Student: What is the starting design, and how does it sit on its target?

The target is a toxin 47 domain-containing protein from Gammaproteobacteria: MYLSENSNSKIDGVINETLSGKKNFTSSTTLTSDEALAAGLKFLGAGYKEIGKPGSGVYHSADGTKEFRIDSGSIGGAHAPGVPHVHFGVKNPETGKYISNNHVPYED

The binder is a nanobody, numbered sequentially rather than by an antibody scheme: QVQLVESGGGLVQAGGSLRLSCAASGFTSLILAVYWYRQAPGKEREWVAAIYPSLDITEYADSVKGRFTISRDNAKNTVYLQMNSLKPEDTAVYYCYVRTIHGYWGQGTQVTVSA

Here is the predicted structure of the unmutated complex.
Amino acid sequence: MYLSENSNSKIDGVINETLSGKKNFTSSTTLTSDEALAAGLKFLGAGYKEIGKPGSGVYHSADGTKEFRIDSGSIGGAHAPGVPHVHFGVKNPETGKYISNNHVPYED
Amino acid sequence: QVQLVESGGGLVQAGGSLRLSCAASGFTSLILAVYWYRQAPGKEREWVAAIYPSLDITEYADSVKGRFTISRDNAKNTVYLQMNSLKPEDTAVYYCYVRTIHGYWGQGTQVTVSA
Repeated sequence: MYLSENSNSKIDGVINETLSGKKNFTSSTTLTSDEALAAGLKFLGAGYKEIGKPGSGVYHSADGTKEFRIDSGSIGGAHAPGVPHVHFGVKNPETGKYISNNHVPYED
Repeated sequence: QVQLVESGGGLVQAGGSLRLSCAASGFTSLILAVYWYRQAPGKEREWVAAIYPSLDITEYADSVKGRFTISRDNAKNTVYLQMNSLKPEDTAVYYCYVRTIHGYWGQGTQVTVSA
């Protein structure tokens, strides 16, 4: 999958705002579906794992500090009406609580 | 249009083998994972196997480990489930599920394993 320099800038922007952000906010950047997936994989890094039952749509980085979540993607879930989002989170690995939880709208 | 078509099901005697195919078309985005699920009459749908193309990892339910193998042919955009040493307990409708930003189900293929 090939992404433009503009797409890569948006992806890095979303990742950077997540890393420096605060609990529960919504990105002013809207990604395409492809950009959201690419951003998720870049944010998670190598060795990420799907959490819970297979098909959950919830992924953690190898060290458990980063989370990428597809709300519409869990098995048995419905696509949320109105505004589809993915989530980028930074978690305290000891408490499991979010340090940052970025809600990022995407479009097909 | 995105389409998933399972094939390869049928009737087989215990101890036999079948290979299921899940042919995908119309996908333009990254595929995060492909799963096989199965549903026996009167039971809930259960996970069987997964392949994660970006990680080059496969995973299996305990009930099928060592007997089933999930694989992918990127050139044909097709995922396979090789089922060996089949048991009557494997009788079910088998479904593929493809994970992109969205989730897509196939319509299923019947596998019947006779004693």

Tutor: All structures and outcomes here are computed predictions, untested by experiment. In the binder's CDR1, Leu30 and Leu32 rest against the target's helical Leu41, while Tyr35 hydrogen-bonds to the target's Glu50. In CDR2, Tyr52 and Leu55 meet the strand carrying Tyr48 and Glu50. In CDR3, Ile101 nestles among the target's Ser33, Leu37, Ile70 and Tyr106, and His102 hydrogen-bonds to its Asp108. Each round mutates the best design so far, the baseline.

Student: Should Ile101Glu bind worse than the baseline?

Tutor: Yes, far worse in the prediction, with no reliable placement on the target. Isoleucine occupies a largely nonpolar pocket, where burying a carboxylate probably costs too much.

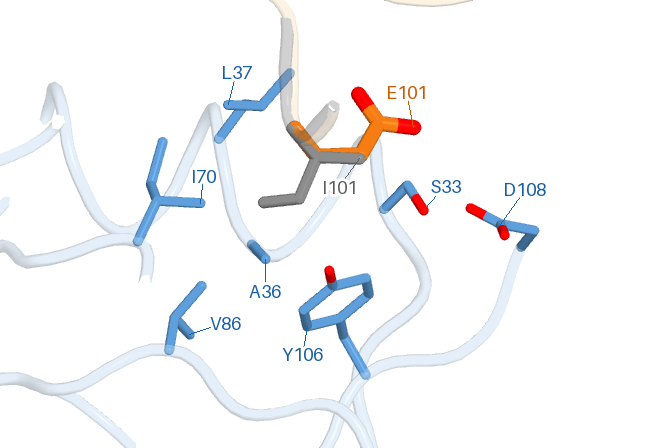
Ile101Glu is overlaid on the earlier pose near the target's Leu37, Ile70 and Tyr106, with the old side chain gray, the new orange and target residues blue. These views use one predicted model apiece and draw its polar contacts as dashes; the text follows the consensus of the predictions, so the two can differ.

Student: Where does Ser29Pro with Tyr97Phe and Ile101Trp stand?

Tutor: Far behind in predicted binding, again without a trustworthy pose. Proline stiffens CDR1, tryptophan crowds more bulk into the pocket, and phenylalanine lacks the hydroxyl of Tyr97, which bonded to the target's Gly73 backbone. This round cannot separate their effects.

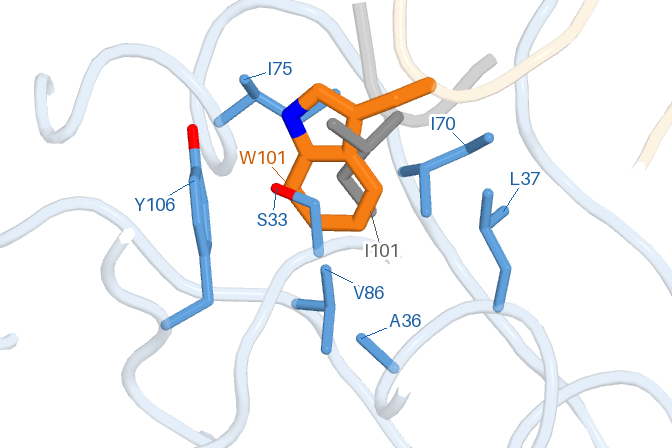
Ile101Trp is shown with the target's Leu37, Ile70, Ile75 and Tyr106.

Student: Is Leu32Phe with Tyr97Lys and Arg99Asn stronger, weaker or unchanged?

Tutor: Much weaker, as modelled, and its position is uncertain. Leu32 lay against the target's Leu37, Leu41 and Tyr59, while the other two bonded to its Gly73 backbone. Disturbing both patches may be too much.

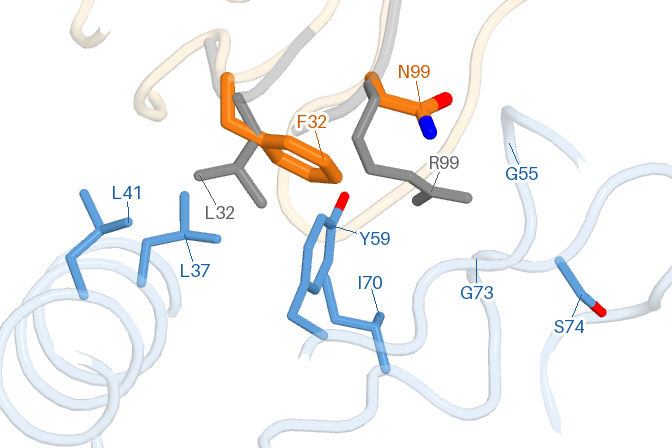
Leu32Phe and Arg99Asn are overlaid on the earlier pose near the target's Leu37, Leu41, Tyr59 and Gly73.

Student: Is Ser29Asp bad news?

Tutor: Neither good nor bad for predicted binding. Serine only grazed the target. Aspartate sits near the target's like-charged Asp34 and Asp108, and the binder's Arg99 loses its Gly73 bond, so the contacts don't explain the tolerance.

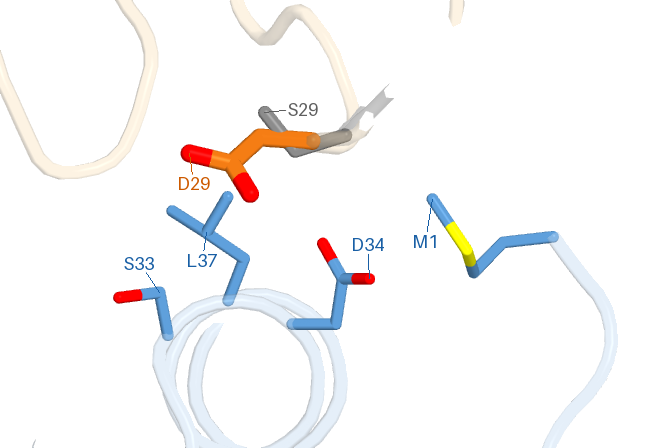
Ser29Asp is shown near the target's Asp34 and Leu37.

Student: Should Leu55Trp weaken binding?

Tutor: No, it should bind about the same. The side chain moves from the target's Tyr48 to Ala46 and Gly47. The binder's Leu32 and Ser54 pick up Tyr48, while Tyr97 loses its Gly73 bond, plausibly an even trade.

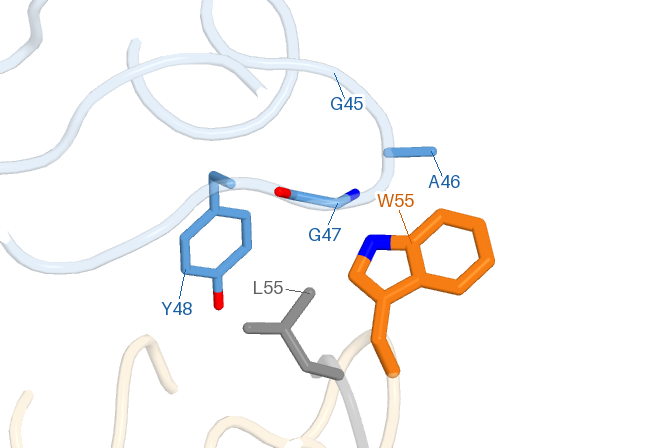
Leu55Trp is shown with the target's Ala46, Gly47 and Tyr48.

Student: How does Leu55Val compare?

Tutor: Level with the baseline in the prediction. Valine keeps the target's Tyr48 and adds Gly47. With both large and small residues accepted, this position seems undemanding about size.

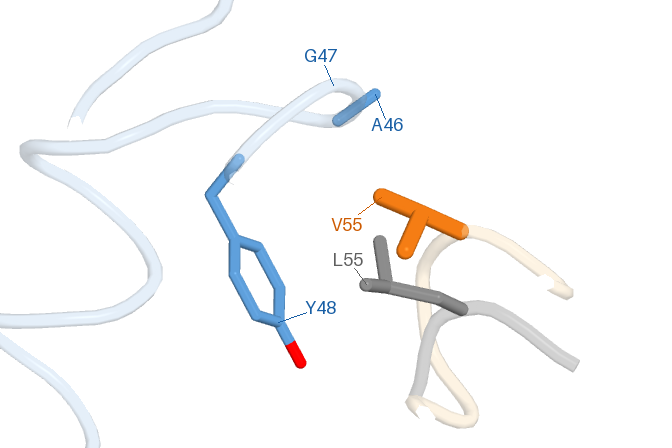
Leu55Val is shown with the target's Gly47 and Tyr48.

Student: Does Tyr35Phe count as stronger, weaker or no change?

Tutor: No predicted change. Removing the hydroxyl removes hydrogen bonds to the target's Glu50 and Gly55, but the ring still leans on Pro54 and Gly55, and the binder's His102 gains a bond to Ser72. The hydroxyl appears dispensable.

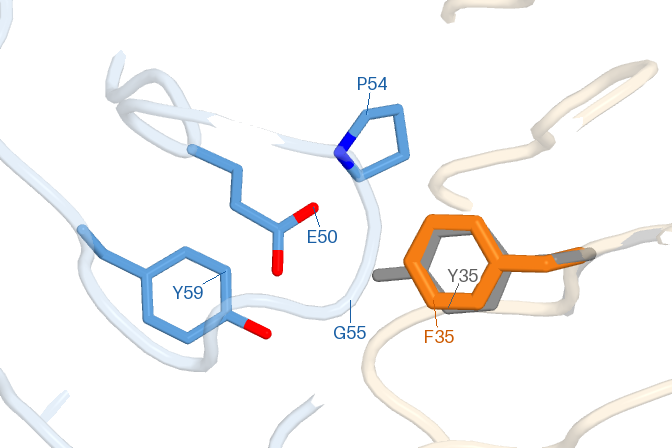
Tyr35Phe is shown with the target's Glu50, Pro54 and Gly55.

Student: Is Ile101Trp alone bad news?

Tutor: No, it is expected to be neutral. Tryptophan keeps isoleucine's partners and also reaches the target's Ala36, Ile75 and Val86, though the binder's Tyr35 loses Gly55. The pocket seems to accept nonpolar bulk, so this mutation alone doesn't account for the second round.

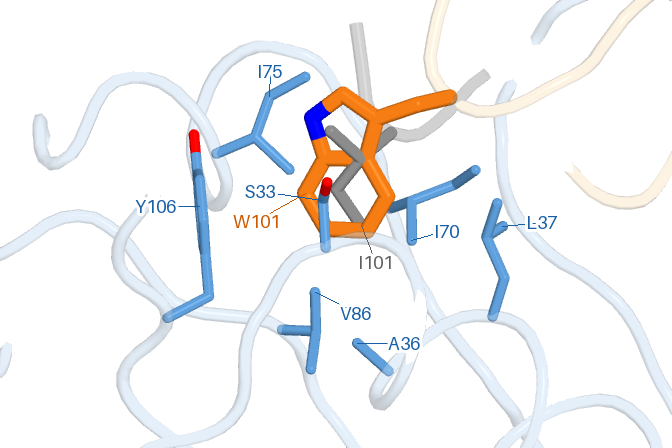
Ile101Trp is shown with the target's Ala36, Leu37, Ile70, Ile75 and Val86.

Student: Should Leu30Pro bind worse?

Tutor: No, it should bind better, and it becomes the baseline. Leucine touched the target's Leu41, whereas proline also meets Met1 and Leu37. The binder's Ser29 gains a hydrogen bond to Asp34, and the Leu32 backbone one to Tyr48, although Tyr35 leaves Pro54 and Gly55. Proline's rigid, nonpolar ring may hold CDR1 in a shape that suits the helix.

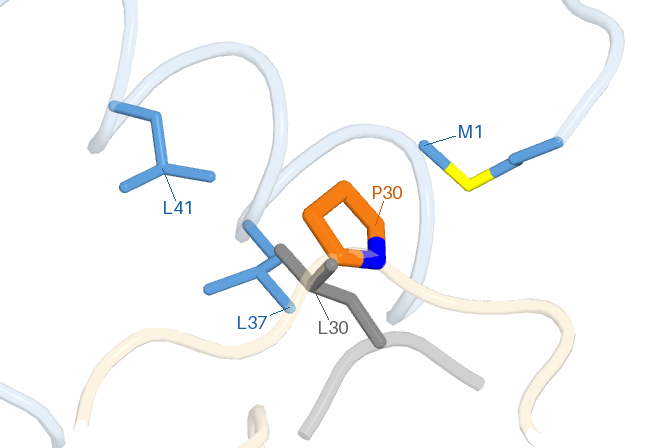
Leu30Pro is shown with the target's Met1, Leu37 and Leu41.

Student: Where does Pro30Asp with Thr100Ile and His102Phe stand?

Tutor: Behind the baseline in predicted binding. Aspartate retains only the target's Leu41, and isoleucine settles against Leu37. Phenylalanine trades histidine's Asp108 bond for contact with Ser33. Charge on a nonpolar patch or the lost bond could each contribute.

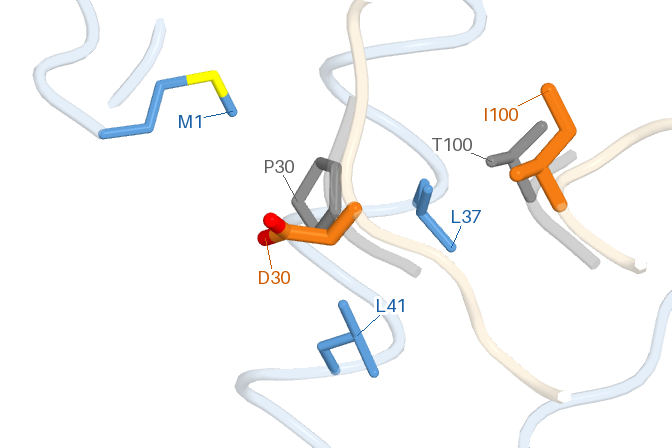
Pro30Asp and Thr100Ile are shown with the target's Met1, Leu37 and Leu41.

Student: Is Tyr35Asp with Leu55Arg and Glu59Asp stronger, weaker or unchanged?

Tutor: Unchanged, as computed. Position 35 gives up its bonds to the target's Glu50 and Tyr59, while arginine lies on Ala46 and Gly47 as leucine did. Salt bridges form from the binder's Asp59 to Lys49 and from its Arg99 to Glu50, perhaps compensating.

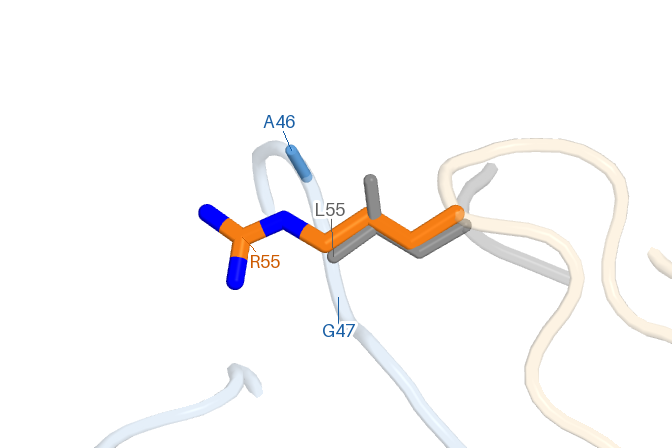
Leu55Arg is shown with the target's Ala46 and Gly47.

Student: Is Pro53Ser bad news?

Tutor: Neither good nor bad in the prediction. Both residues merely brush the target's Tyr48, so little seems at stake. The baseline still carries only Leu30Pro.

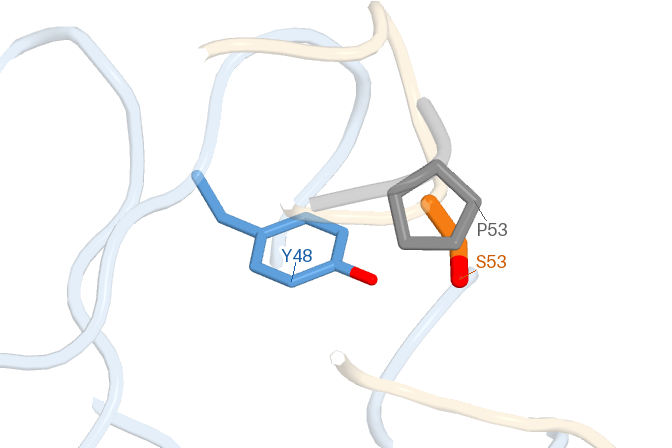
Pro53Ser is shown beside the target's Tyr48.

Student: Should Val34Lys with Pro53Ser and Ser54Gly bind worse?

Tutor: No, it should bind better, and all three carry forward. Position 34 makes no lasting target contact before or after. Glycine gives up serine's bond to the target's Gly47, but the binder's backbone now hydrogen-bonds from Ser53 to Tyr48 and from Leu55 to Ala46. A more flexible CDR2 may fit this edge more closely. Pro53Ser alone was neutral, but no single mutation can be credited.

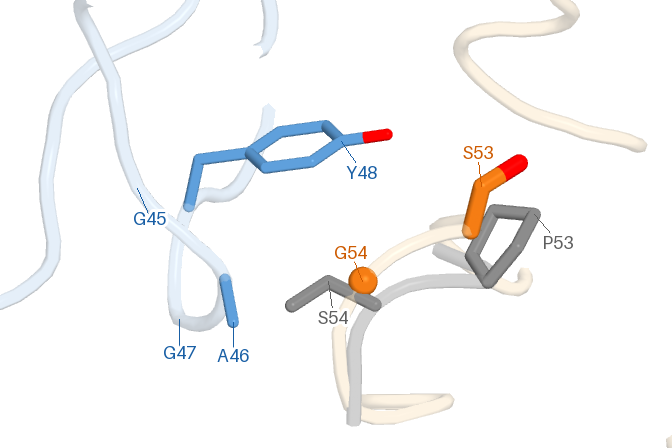
Ser54Gly and Pro53Ser are shown with the target's Ala46, Gly47 and Tyr48.

Student: How does Glu59Met compare?

Tutor: It falls behind in predicted binding. In this baseline, glutamate forms a salt bridge with the target's Lys49, whereas methionine finds no stable partner. Since aspartate also made that bridge, negative charge is probably what counts.

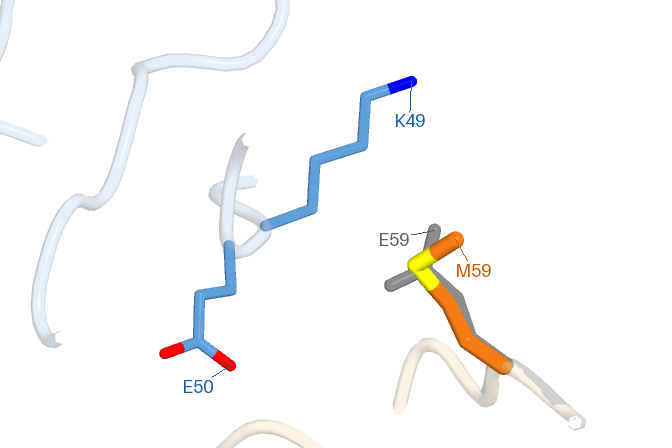
Glu59Met is shown near the target's Lys49 and Glu50.

Student: Is Gly54Phe with Leu55Ile and Arg99Lys stronger, weaker or unchanged?

Tutor: Far weaker, as modelled. Phenylalanine adds contacts, including the target's Leu41 and Gly45, but position 55 loses its backbone bond to Ala46. Lysine, like arginine, only skims the surface. Bulk in glycine's place may distort the loop, though that isn't isolated.

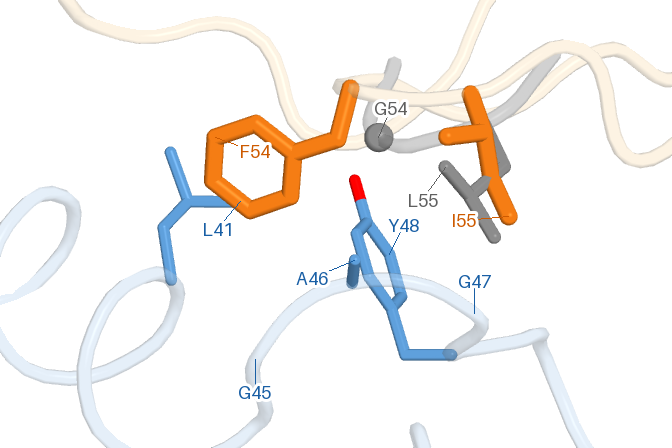
Gly54Phe and Leu55Ile are shown with the target's Leu41, Gly45, Ala46, Gly47 and Tyr48.

Student: Is Pro30Gly with Tyr35Arg and Tyr52Gln bad news?

Tutor: Yes, predicted binding is far worse. Glycine nearly loses the helix, and glutamine gives up tyrosine's packing along the target's Tyr48, Lys49 and Glu50. The CDR2 backbone bonds to Tyr48 and Ala46 vanish too. Arginine's new salt bridge to Glu50 apparently cannot offset these losses.

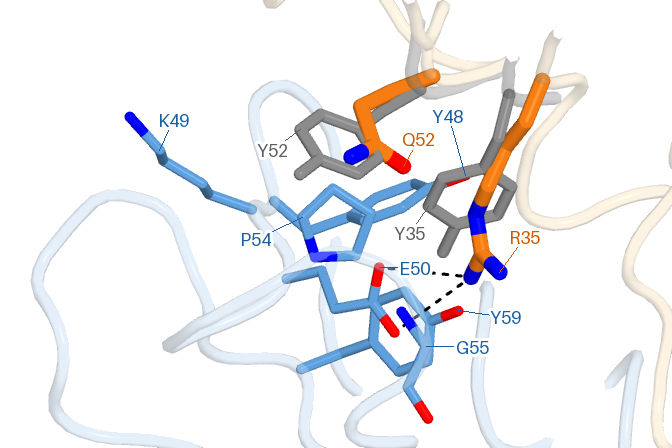
Tyr35Arg and Tyr52Gln are shown with the target's Tyr48, Lys49, Glu50 and Pro54.

Student: Which design is best overall?

Tutor: The one with Leu30Pro, Val34Lys, Pro53Ser and Ser54Gly, which has a confidently modelled interface and is predicted to bind far better than the start.

Its sequence is: QVQLVESGGGLVQAGGSLRLSCAASGFTSPILAKYWYRQAPGKEREWVAAIYSGLDITEYADSVKGRFTISRDNAKNTVYLQMNSLKPEDTAVYYCYVRTIHGYWGQGTQVTVSA

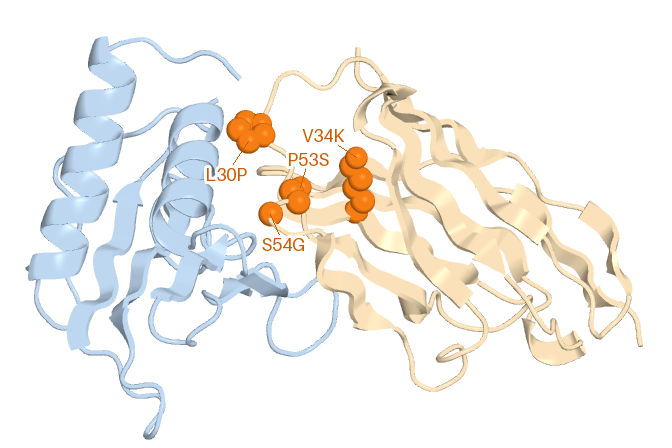
The final complex shows the target in pale blue and the binder in pale orange, with side chains that differ from the start as orange spheres.

Student: What does this target want from a binder?

Tutor: The predictions favor nonpolar side chains around the target's Leu37: proline at binder position 30, leucine retained at 32, and isoleucine or tryptophan at 101. Along the target's Ala46 to Glu50, they favor an acidic residue at 59 for Lys49 and a CDR2 that makes backbone hydrogen bonds, here with Ser53 and Gly54. Tyr52 and His102 look worth keeping, though they changed only alongside other mutations. Positions 35 and 55 are more forgiving. Avoid burying an acid at 101 or removing the charge at 59 and, less certainly, avoid bulk at 54 and aspartate or glycine at 30. Extra contacts alone don't ensure better predicted binding.